Mutational analysis of an antibody Fv against a winged helix-turn-helix regulator

An aspartate set among the leucines of a helix is the most distinctive residue of this site on the winged helix-turn-helix transcriptional regulator from Leptospiraceae bacterium. All structures and binding outcomes described here are computational estimates, and none has been measured.

Target sequence: MRPKRTDLSEGELDEVFHALADGTRRKMLQMMAAGPCRVGDFTEQFSITAPAISRHLRVLERSGLIRRTVTGRNHQISLRPNALLGIDQWLRQYSAFWEGNLDSLEKYVLKKKNTRK

Starting Fv: VH: QVQLVQSGGGVVQPRRSLRLSCAASGFTFSIYTMHWVRQAPGKGLEWVAVILAVGGFTYYADSVKGRFTVSRDNSKNTLYLQMNSLRAEDTSVYYCARAGVYVSDSDYYYYYLDTWGQGTLVTVSS VL: QPVLTQPPSASGSPGQRVTISCSGSSSDIDGSTVNWYQQLPGTAPKLLIYSNNKRPSGVPDRFSGSKSGTSASLAISGLQSEDEAVYYCAANPYENSLTVVFGGGTKLTVL

Predicted structure:
């Protein structure tokens, strides 16, 4: 089955930004970018409890940024890189609004006011 | 005007390190995903690495994974490629490139490299 | 690793139309978009076509792109001597679309 390119709703976007707002979760995602991980890889790396890692993983799973693959008792946790595509595009659709310095933002706002009639 | 100006290349011995720089201007660097692409003498283009604007996430071609590190400094509008454990097969012109995004009529997202640096030659020889 | 296959060379006379093909897997061509880059001798690559058939500002309309199934095509009409270059197709791999795969390149000679 072909992985789906991400097209996030506002609610799904909120879940992804919530997931990324924590430094531990961002480091966990970067570990998974290098290859699939197991829970033990995270507990060893971060020196925190397995329940704490499990809470982070639930947040990441809810956001759609990771998937869990189970083979027997083996749980592999991997990054869904195409889920990041929608966030990167979301940031870009406001590029005219965010680009430049204060002067450029001022010009954008003034142009918008003049054209909203 | 959108510009990417590269520096940091040169001749280096095998197993040594080199750091390439790519200075950006004319756009809001911090919101753009950036790539490195290389071209061995007389050969085609080979994708090397990407660093996302969101979260700073990185991916690497298998040929460089574990040896190269892409990074960015948004306060200096600069993209970097740290190349460690260099090998003769790493000899190439290295290009930095900015990722543009297209949203199709079906709301799918597509990336393309809309602006390229001028290229920096790295030669790995003894 | 996904593979995009291009003919190693193509040729045409001034004023003629030439096409350059790019083929790959159904997941990497059919399920993605194809971009084209022009590399003039001794220069960096330049975006020529994005999203199968879109031209960035400044690219003449005699350059056109198309995609059908597992194949993409770049067409150059009204061929000119300055079109002599290497042309690369590129796509975003199915499994990680944040990355890029390039075709091997097609060297176009204007006779």
């Amino acid at each position: 089955m072909r992985p789906k390119r991400t097209d996030l709703s506002e609610g799904e976007l909120d879940e992804v930004f919530h997931a990324l707002a924590d430094g531990t979760r961002r480091k966990m995602l970067q570990m998974m970018a290098a290859g699939p991980c197991r829970v033990g890889d995270f507990t060893e790396q971060f020196s925190i409890t397995a329940p704490a890692i499990s809470r982070h993983l639930r947040v990441l799973e809810r956001s759609g940024l990771i998937r869990r693959t189970v083979t027997g008792r083996n749980h592999q946790i991997s990054l869904r890189p195409n889920a990041l595509l929608g966030i990167d595009q979301w940031l870009r659709q406001y590029s005219a609004f965010w680009e430049g310095n204060l002067d450029s933002l001022e010009k954008y706002v003034l142009k918008k006011k003049n054209t909203r009639k | 005007q959108v510009q990417l100006v590269q520096s940091g290349g040169g001749v280096v011995q095998p197993r040594r390190s080199l750091r390439l720089s790519c200075a950006a201007s004319g756009f809001t660097f911090s919101i753009y995903t950036m790539h490195w692409v290389r071209q061995a003498p007389g050969k085609g283009l080979e994708w090397v690495a990407v660093i996302l604007a969101v979260g700073g996430f990185t991916y690497y071609a298998d040929s460089v994974k574990g040896r190269f590190t892409v990074s960015r400094d948004n306060s200096k509008n600069t993209l970097y490629l740290q190349m460690n454990s260099l090998r003769a097969e790493d000899t190439s012109v290295y290009y930095c490139a900015r990722a543009g995004v297209y949203v199709s009529d079906s709301d799918y997202y597509y990336y393309y490299l809309d602006t390229w640096g001028q290229g920096t030659l790295v030669t790995v020889s003894s | 690793q996904p593979v995009l296959t291009q003919p190693p060379s193509a040729s045409g006379s001034p004023g003629q139309r030439v096409t350059i093909s790019c083929s790959g897997s159904s997941s990497d061509i059919d399920g993605s978009t194809v971009n084209w880059y022009q590399q003039l001798p001794g220069t960096a690559p330049k975006l020529l076509i994005y999203s199968n058939n879109k031209r960035p500002s400044g690219v003449p309309d005699r350059f056109s792109g198309s995609k059908s199934g597992t194949s993409a095509s770049l067409a150059i009409s009204g061929l000119q001597s300055e079109d002599e270059a290497v042309y690369y197709c590129a796509a975003n791999p199915y499994e990680n679309s944040l990355t890029v795969v390039f075709g091997g390149g097609t060297k176009l000679t204007v006779l």

Heavy- and light-chain residues carry the prefixes H: and L:, and target residues carry none. Numbering is sequential along each chain. In the starting model the aspartate, D88, is hydrogen-bonded to H:T33 and H:Y111. CDR-H2 covers a hydrophobic surface around L84, CDR-H3 lies along L85, Q89 and R92, and CDR-L3 meets P81 and N82. Each variant is made from, and compared with, the best design so far, called the incumbent.

1. H:D107E with H:Y109D is predicted to be neutral, and the starting design remains the incumbent. In CDR-H3, neither acid at H:107 touches the target consistently. H:Y109 rests against L85, G86 and Q89, whereas its replacement makes a backbone hydrogen bond to Q89. The contacts of H:T28 with E99 and H:V101 with Q89 also lapse, so this packing appears dispensable here.

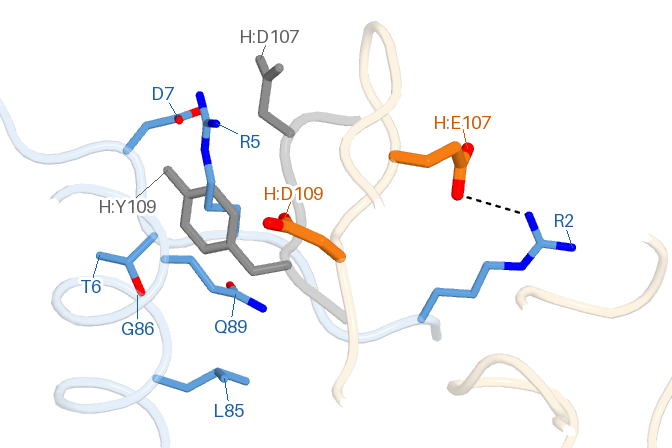
H:Y109D and H:D107E near R5, L85, G86 and Q89, with old side chains gray, new ones orange and target residues blue. Throughout, dashed lines are the polar contacts of just the one model drawn; the text goes by what most predictions agree on, which may be fewer bonds.

2. With H:Y59E and L:S97L, predicted binding is far weaker, and both are discarded. In the incumbent, H:Y59 of CDR-H2 lies against A33, L79 and P81, while L:S97 of CDR-L3 makes a backbone hydrogen bond to N82. The variant cannot be placed reliably on the target. A charge on that nonpolar patch is a plausible cost, although the leucine may also contribute.

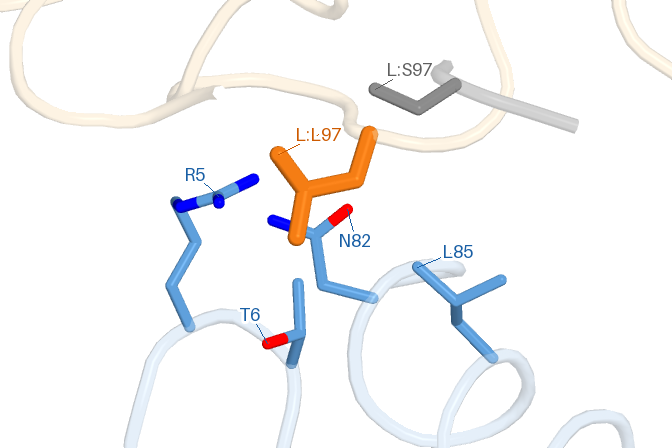
L:S97L beside R5, T6, N82 and L85.

3. The combination of H:A53Q, L:G31L and L:E95D is computed to be unfavorable and is dropped. The original residues only graze the target: H:A53 at D88 and L91, L:G31 at R2, and L:E95 at P81 and N82. No dependable model of the new complex emerges, and such marginal contacts do not explain the decline.

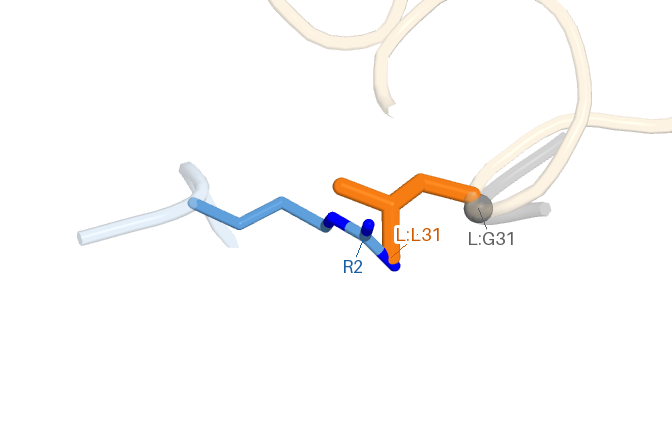
L:G31L near R2, with the variant superposed on the incumbent's pose.

4. L:Y94A leaves predicted affinity essentially unchanged and is not adopted. This CDR-L3 position loses its hydrogen bond to the M1 backbone but keeps its own backbone bond to N82, which needs no ring. Elsewhere, H:V103 gains contact with R5 and H:Y109 with K4, while H:T28 leaves E99. The tyrosine side chain seems either to contribute little or to be readily compensated.

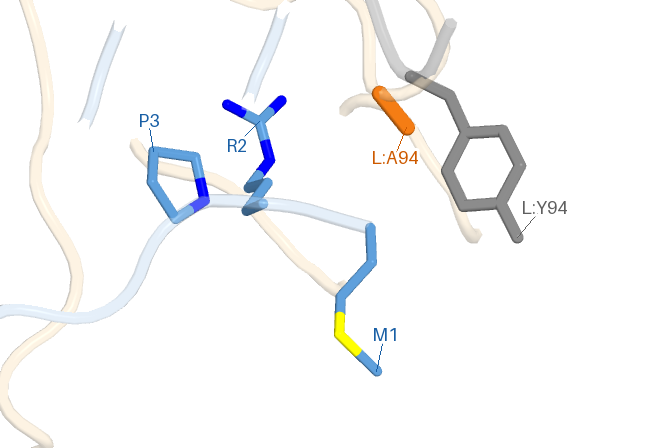
L:Y94A beside M1, R2 and P3.

5. H:Y111R is strongly disfavored by the calculation, so the tyrosine stays. This CDR-H3 residue sits against L85 and hydrogen-bonds to D88; with arginine, the binding geometry is uncertain. Arginine might seem a natural partner for D88, but R92 lies one helical turn away, and a long cationic side chain may be repelled there or fit poorly.

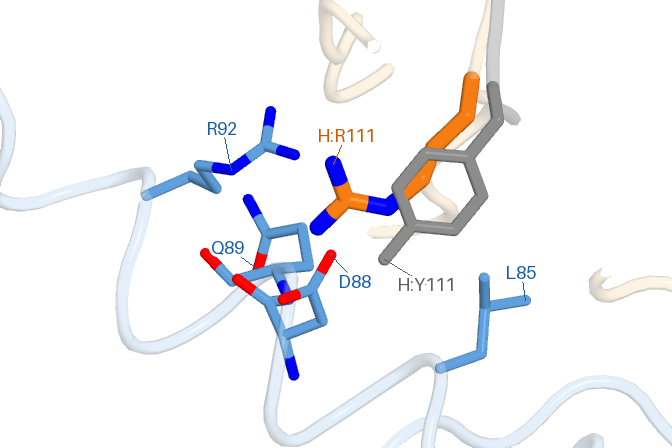
H:Y111R among L85, D88, Q89 and R92, superposed on the incumbent's pose.

6. For H:Y108V with H:Y111E, predicted binding is about the same, and the incumbent stands. H:108 exchanges a glancing contact with R5 for one with K4. H:E111 still touches L85 but replaces the hydrogen bond to D88 with a close approach of like charges, and H:Y109 leaves L85 and G86. That this is tolerated suggests H:111 accepts negative charge more readily than positive.

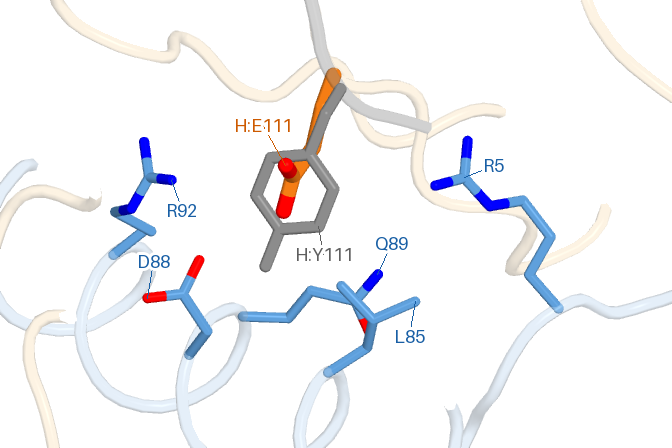
H:Y111E with R5, L85, D88, Q89 and R92.

7. H:Y32H and H:Y109F together are computed to be neutral and are not retained. Histidine preserves the CDR-H1 contact with R92. H:F109 keeps L85 and Q89, leaves G86 and reaches K4 and R5, while H:V54 picks up D88 and H:V103 picks up R5. As in variant 4, added contact with the target's N-terminal loop brings no evident gain.

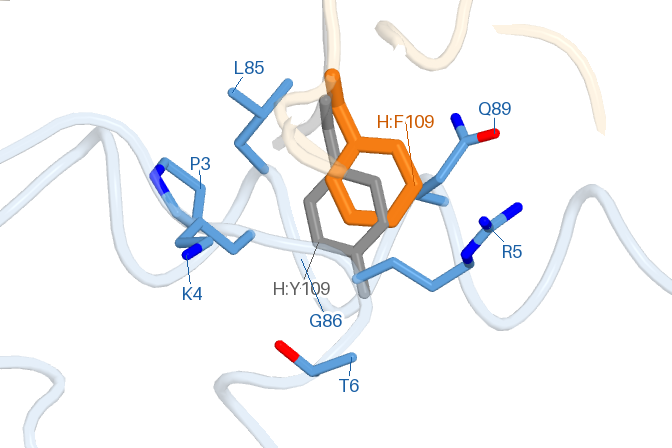
H:Y109F with K4, R5, L85, G86 and Q89.

8. With H:G55I and H:T58K, predicted affinity is far higher, and this variant becomes the incumbent. Where glycine makes no lasting contact, H:I55 lies against L84, I87, D88 and L91 and forms a backbone hydrogen bond to D88. H:K58 keeps the backbone bond to Q30 but loses threonine's side-chain bond. The Fv shifts: H:L52 meets D88, and the backbones of H:A53 and H:V54 bond to it. The bonds from H:T33 to D88 and H:A99 to R92 disappear, as does the contact of H:V54 with I87. The gain plausibly comes from CDR-H2 covering hydrophobic surface while its backbone cradles the carboxylate, though neither mutation is tested alone.

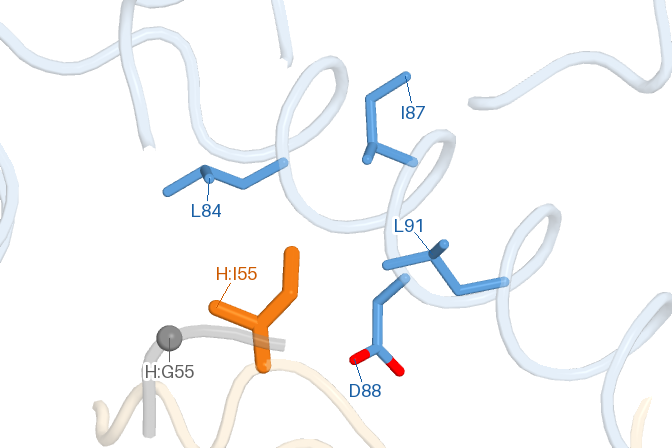
H:G55I beside L84, I87, D88 and L91.

9. H:A53I is predicted to be beneficial and is carried forward. Isoleucine retains the backbone bond to D88 and adds packing against D88 and R92, probably filling space that alanine leaves open. H:T33 regains its bond to D88, H:V54 loses contact with R92, and H:I55 gives up D88 while reaching R26.

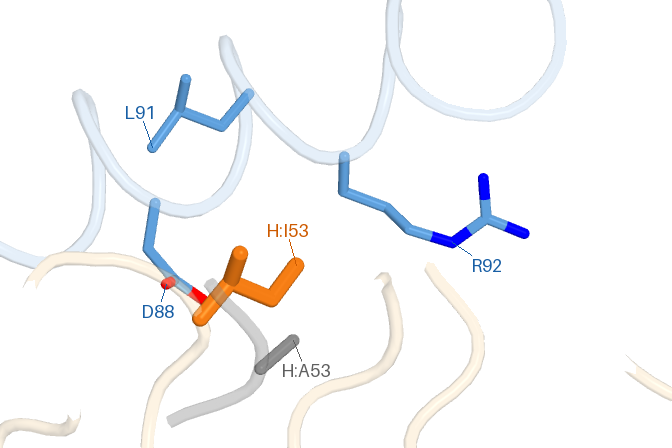
H:A53I beside D88, L91 and R92.

10. The CDR-H3 mutations H:V101Y, H:Y102T and H:Y111D are favored by the calculation, and all three enter the incumbent. H:V101 touches Q89, whereas the larger tyrosine spans R92, Q93 and A96. H:102, previously without a stable contact, now meets Q89. H:D111 trades packing against L85 and Q89 and the bond to D88 for a salt bridge with R92. Among other adjustments, H:Y32 moves from R92 to E99 and H:T33 gains R92. The salt bridge fits the contrast between arginine and glutamate at H:111, but its share of the gain is unknown.

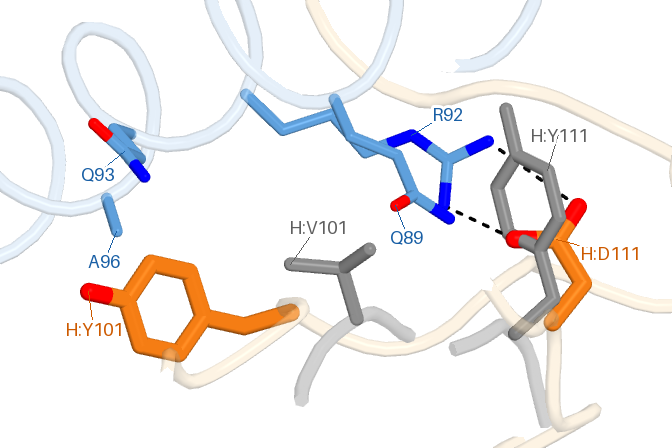
H:V101Y and H:Y111D with Q89, R92, Q93 and A96, the earlier binder superposed on the variant's pose.

11. H:K58R makes no appreciable difference to predicted affinity, and lysine is kept. Both residues form the backbone hydrogen bond to Q30, and the additional packing of arginine against Q30 apparently adds little. Threonine makes the same backbone bond, so that interaction survives quite different side chains.

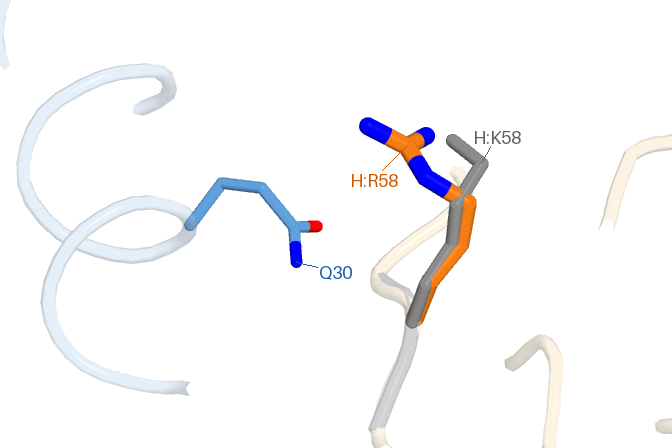
H:K58R beside Q30.

12. H:I53F lowers predicted affinity, and isoleucine remains. The backbone bond to D88 persists, but the ring settles against L91 instead of R92. H:Y109 leaves L85 and G86 and gains a backbone bond to Q89, while H:Y110 and L:P93 reach R2. The position seems to suit a branched aliphatic side chain better than a larger aromatic one.

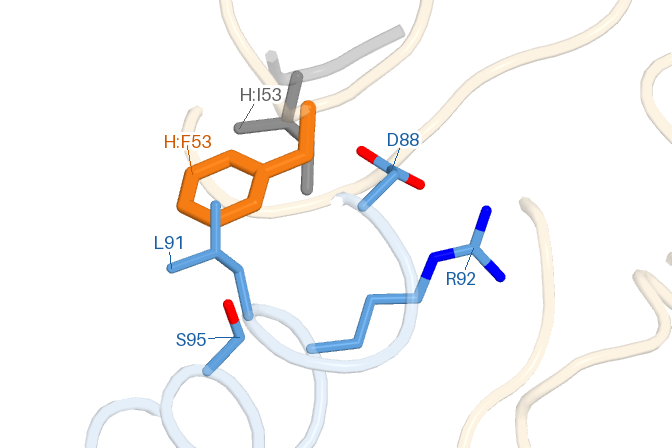
H:I53F with D88, L91, R92 and S95.

13. Together, H:L52S, H:V103T and L:Y94F are predicted to be strongly deleterious and are set aside. In the incumbent, H:L52 lies against L84 and D88, and H:V103 brushes R5. L:Y94 covers M1, R2 and P3 and bonds to M1 and N82. The variant yields no trustworthy bound structure. Because L:Y94A is tolerated, albeit in the starting design, loss of the leucine's hydrophobic contact is the likeliest cause, though unproven.

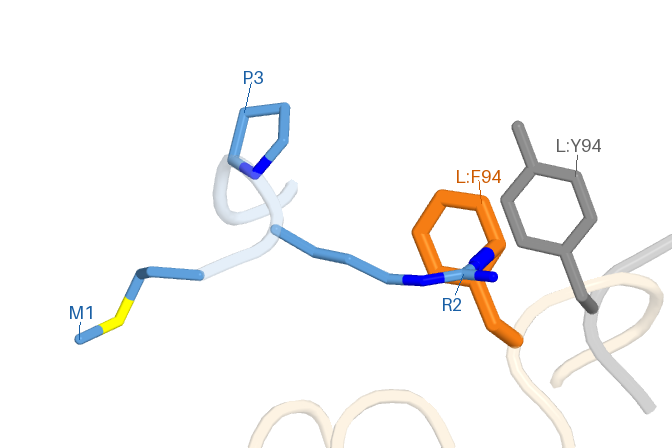
L:Y94F beside M1, R2 and P3.

14. With H:T33P, H:G56S and L:L98Y, predicted binding is much weaker, and the incumbent is unchanged. H:T33 bonds to D88 and touches R92, H:G56 skims Q30, and L:L98 rests against P81 and L85. The new contacts cannot be assigned with confidence. Proline removes a hydrogen-bonding hydroxyl, serine may restrict the loop, and tyrosine may crowd the leucine's site; any could be responsible.

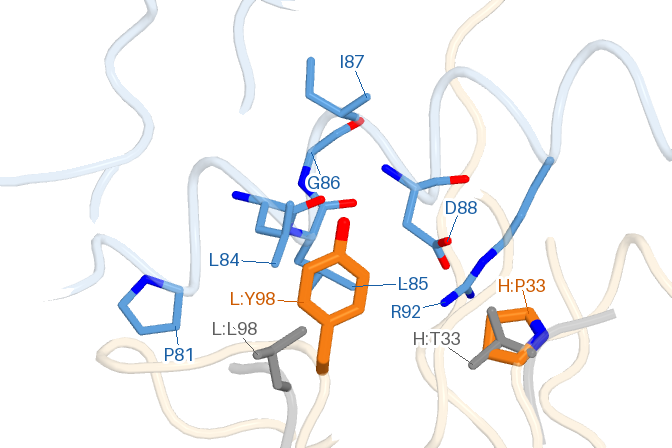
L:L98Y and H:T33P with P81, L84, L85, D88 and R92, superposed on the incumbent's pose.

The best design overall is variant 10, which carries H:A53I, H:G55I, H:T58K, H:V101Y, H:Y102T and H:Y111D. Its predicted binding is far stronger than that of the starting Fv, and its interface is modelled with confidence.

Final Fv: VH: QVQLVQSGGGVVQPRRSLRLSCAASGFTFSIYTMHWVRQAPGKGLEWVAVILIVIGFKYYADSVKGRFTVSRDNSKNTLYLQMNSLRAEDTSVYYCARAGYTVSDSDYYYDYLDTWGQGTLVTVSS VL: QPVLTQPPSASGSPGQRVTISCSGSSSDIDGSTVNWYQQLPGTAPKLLIYSNNKRPSGVPDRFSGSKSGTSASLAISGLQSEDEAVYYCAANPYENSLTVVFGGGTKLTVL

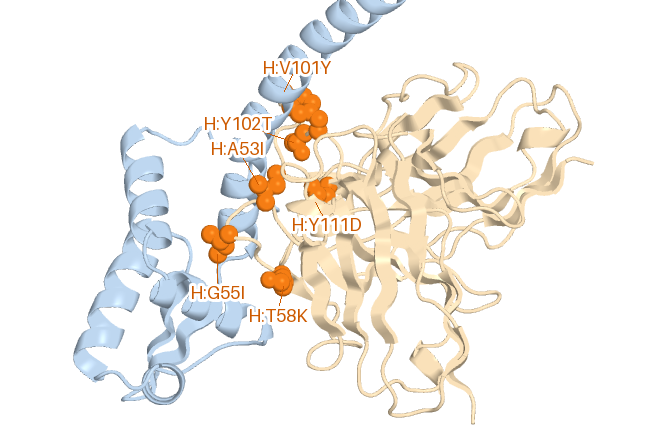
The final complex, with the target pale blue, the binder pale orange and side chains that differ from the start as orange spheres.

For this target, the predictions favor a binder that hydrogen-bonds to D88 and covers the hydrophobic surface beside it. The bonds come from H:T33 and the backbone at H:53 and H:54. Nonpolar side chains at H:52, H:54, H:55 and H:57 cover L20, L29, L79, L84 and L91. At H:53, isoleucine is preferred to both alanine and phenylalanine, the clearest lesson from single mutations. Around R92, the favored design has aspartate at H:111, tyrosine at H:101 and threonine at H:102, supported only as a set. Backbone bonds from H:58 to Q30 and L:94 to N82 tolerate side-chain changes, and extra contact with the target's N-terminus shows no predicted benefit.

The calculations argue directly against arginine at H:111. With less certainty, because these mutations come in combinations, they also discourage polar replacements for H:L52 or H:Y59, proline at H:33 and tyrosine at L:98.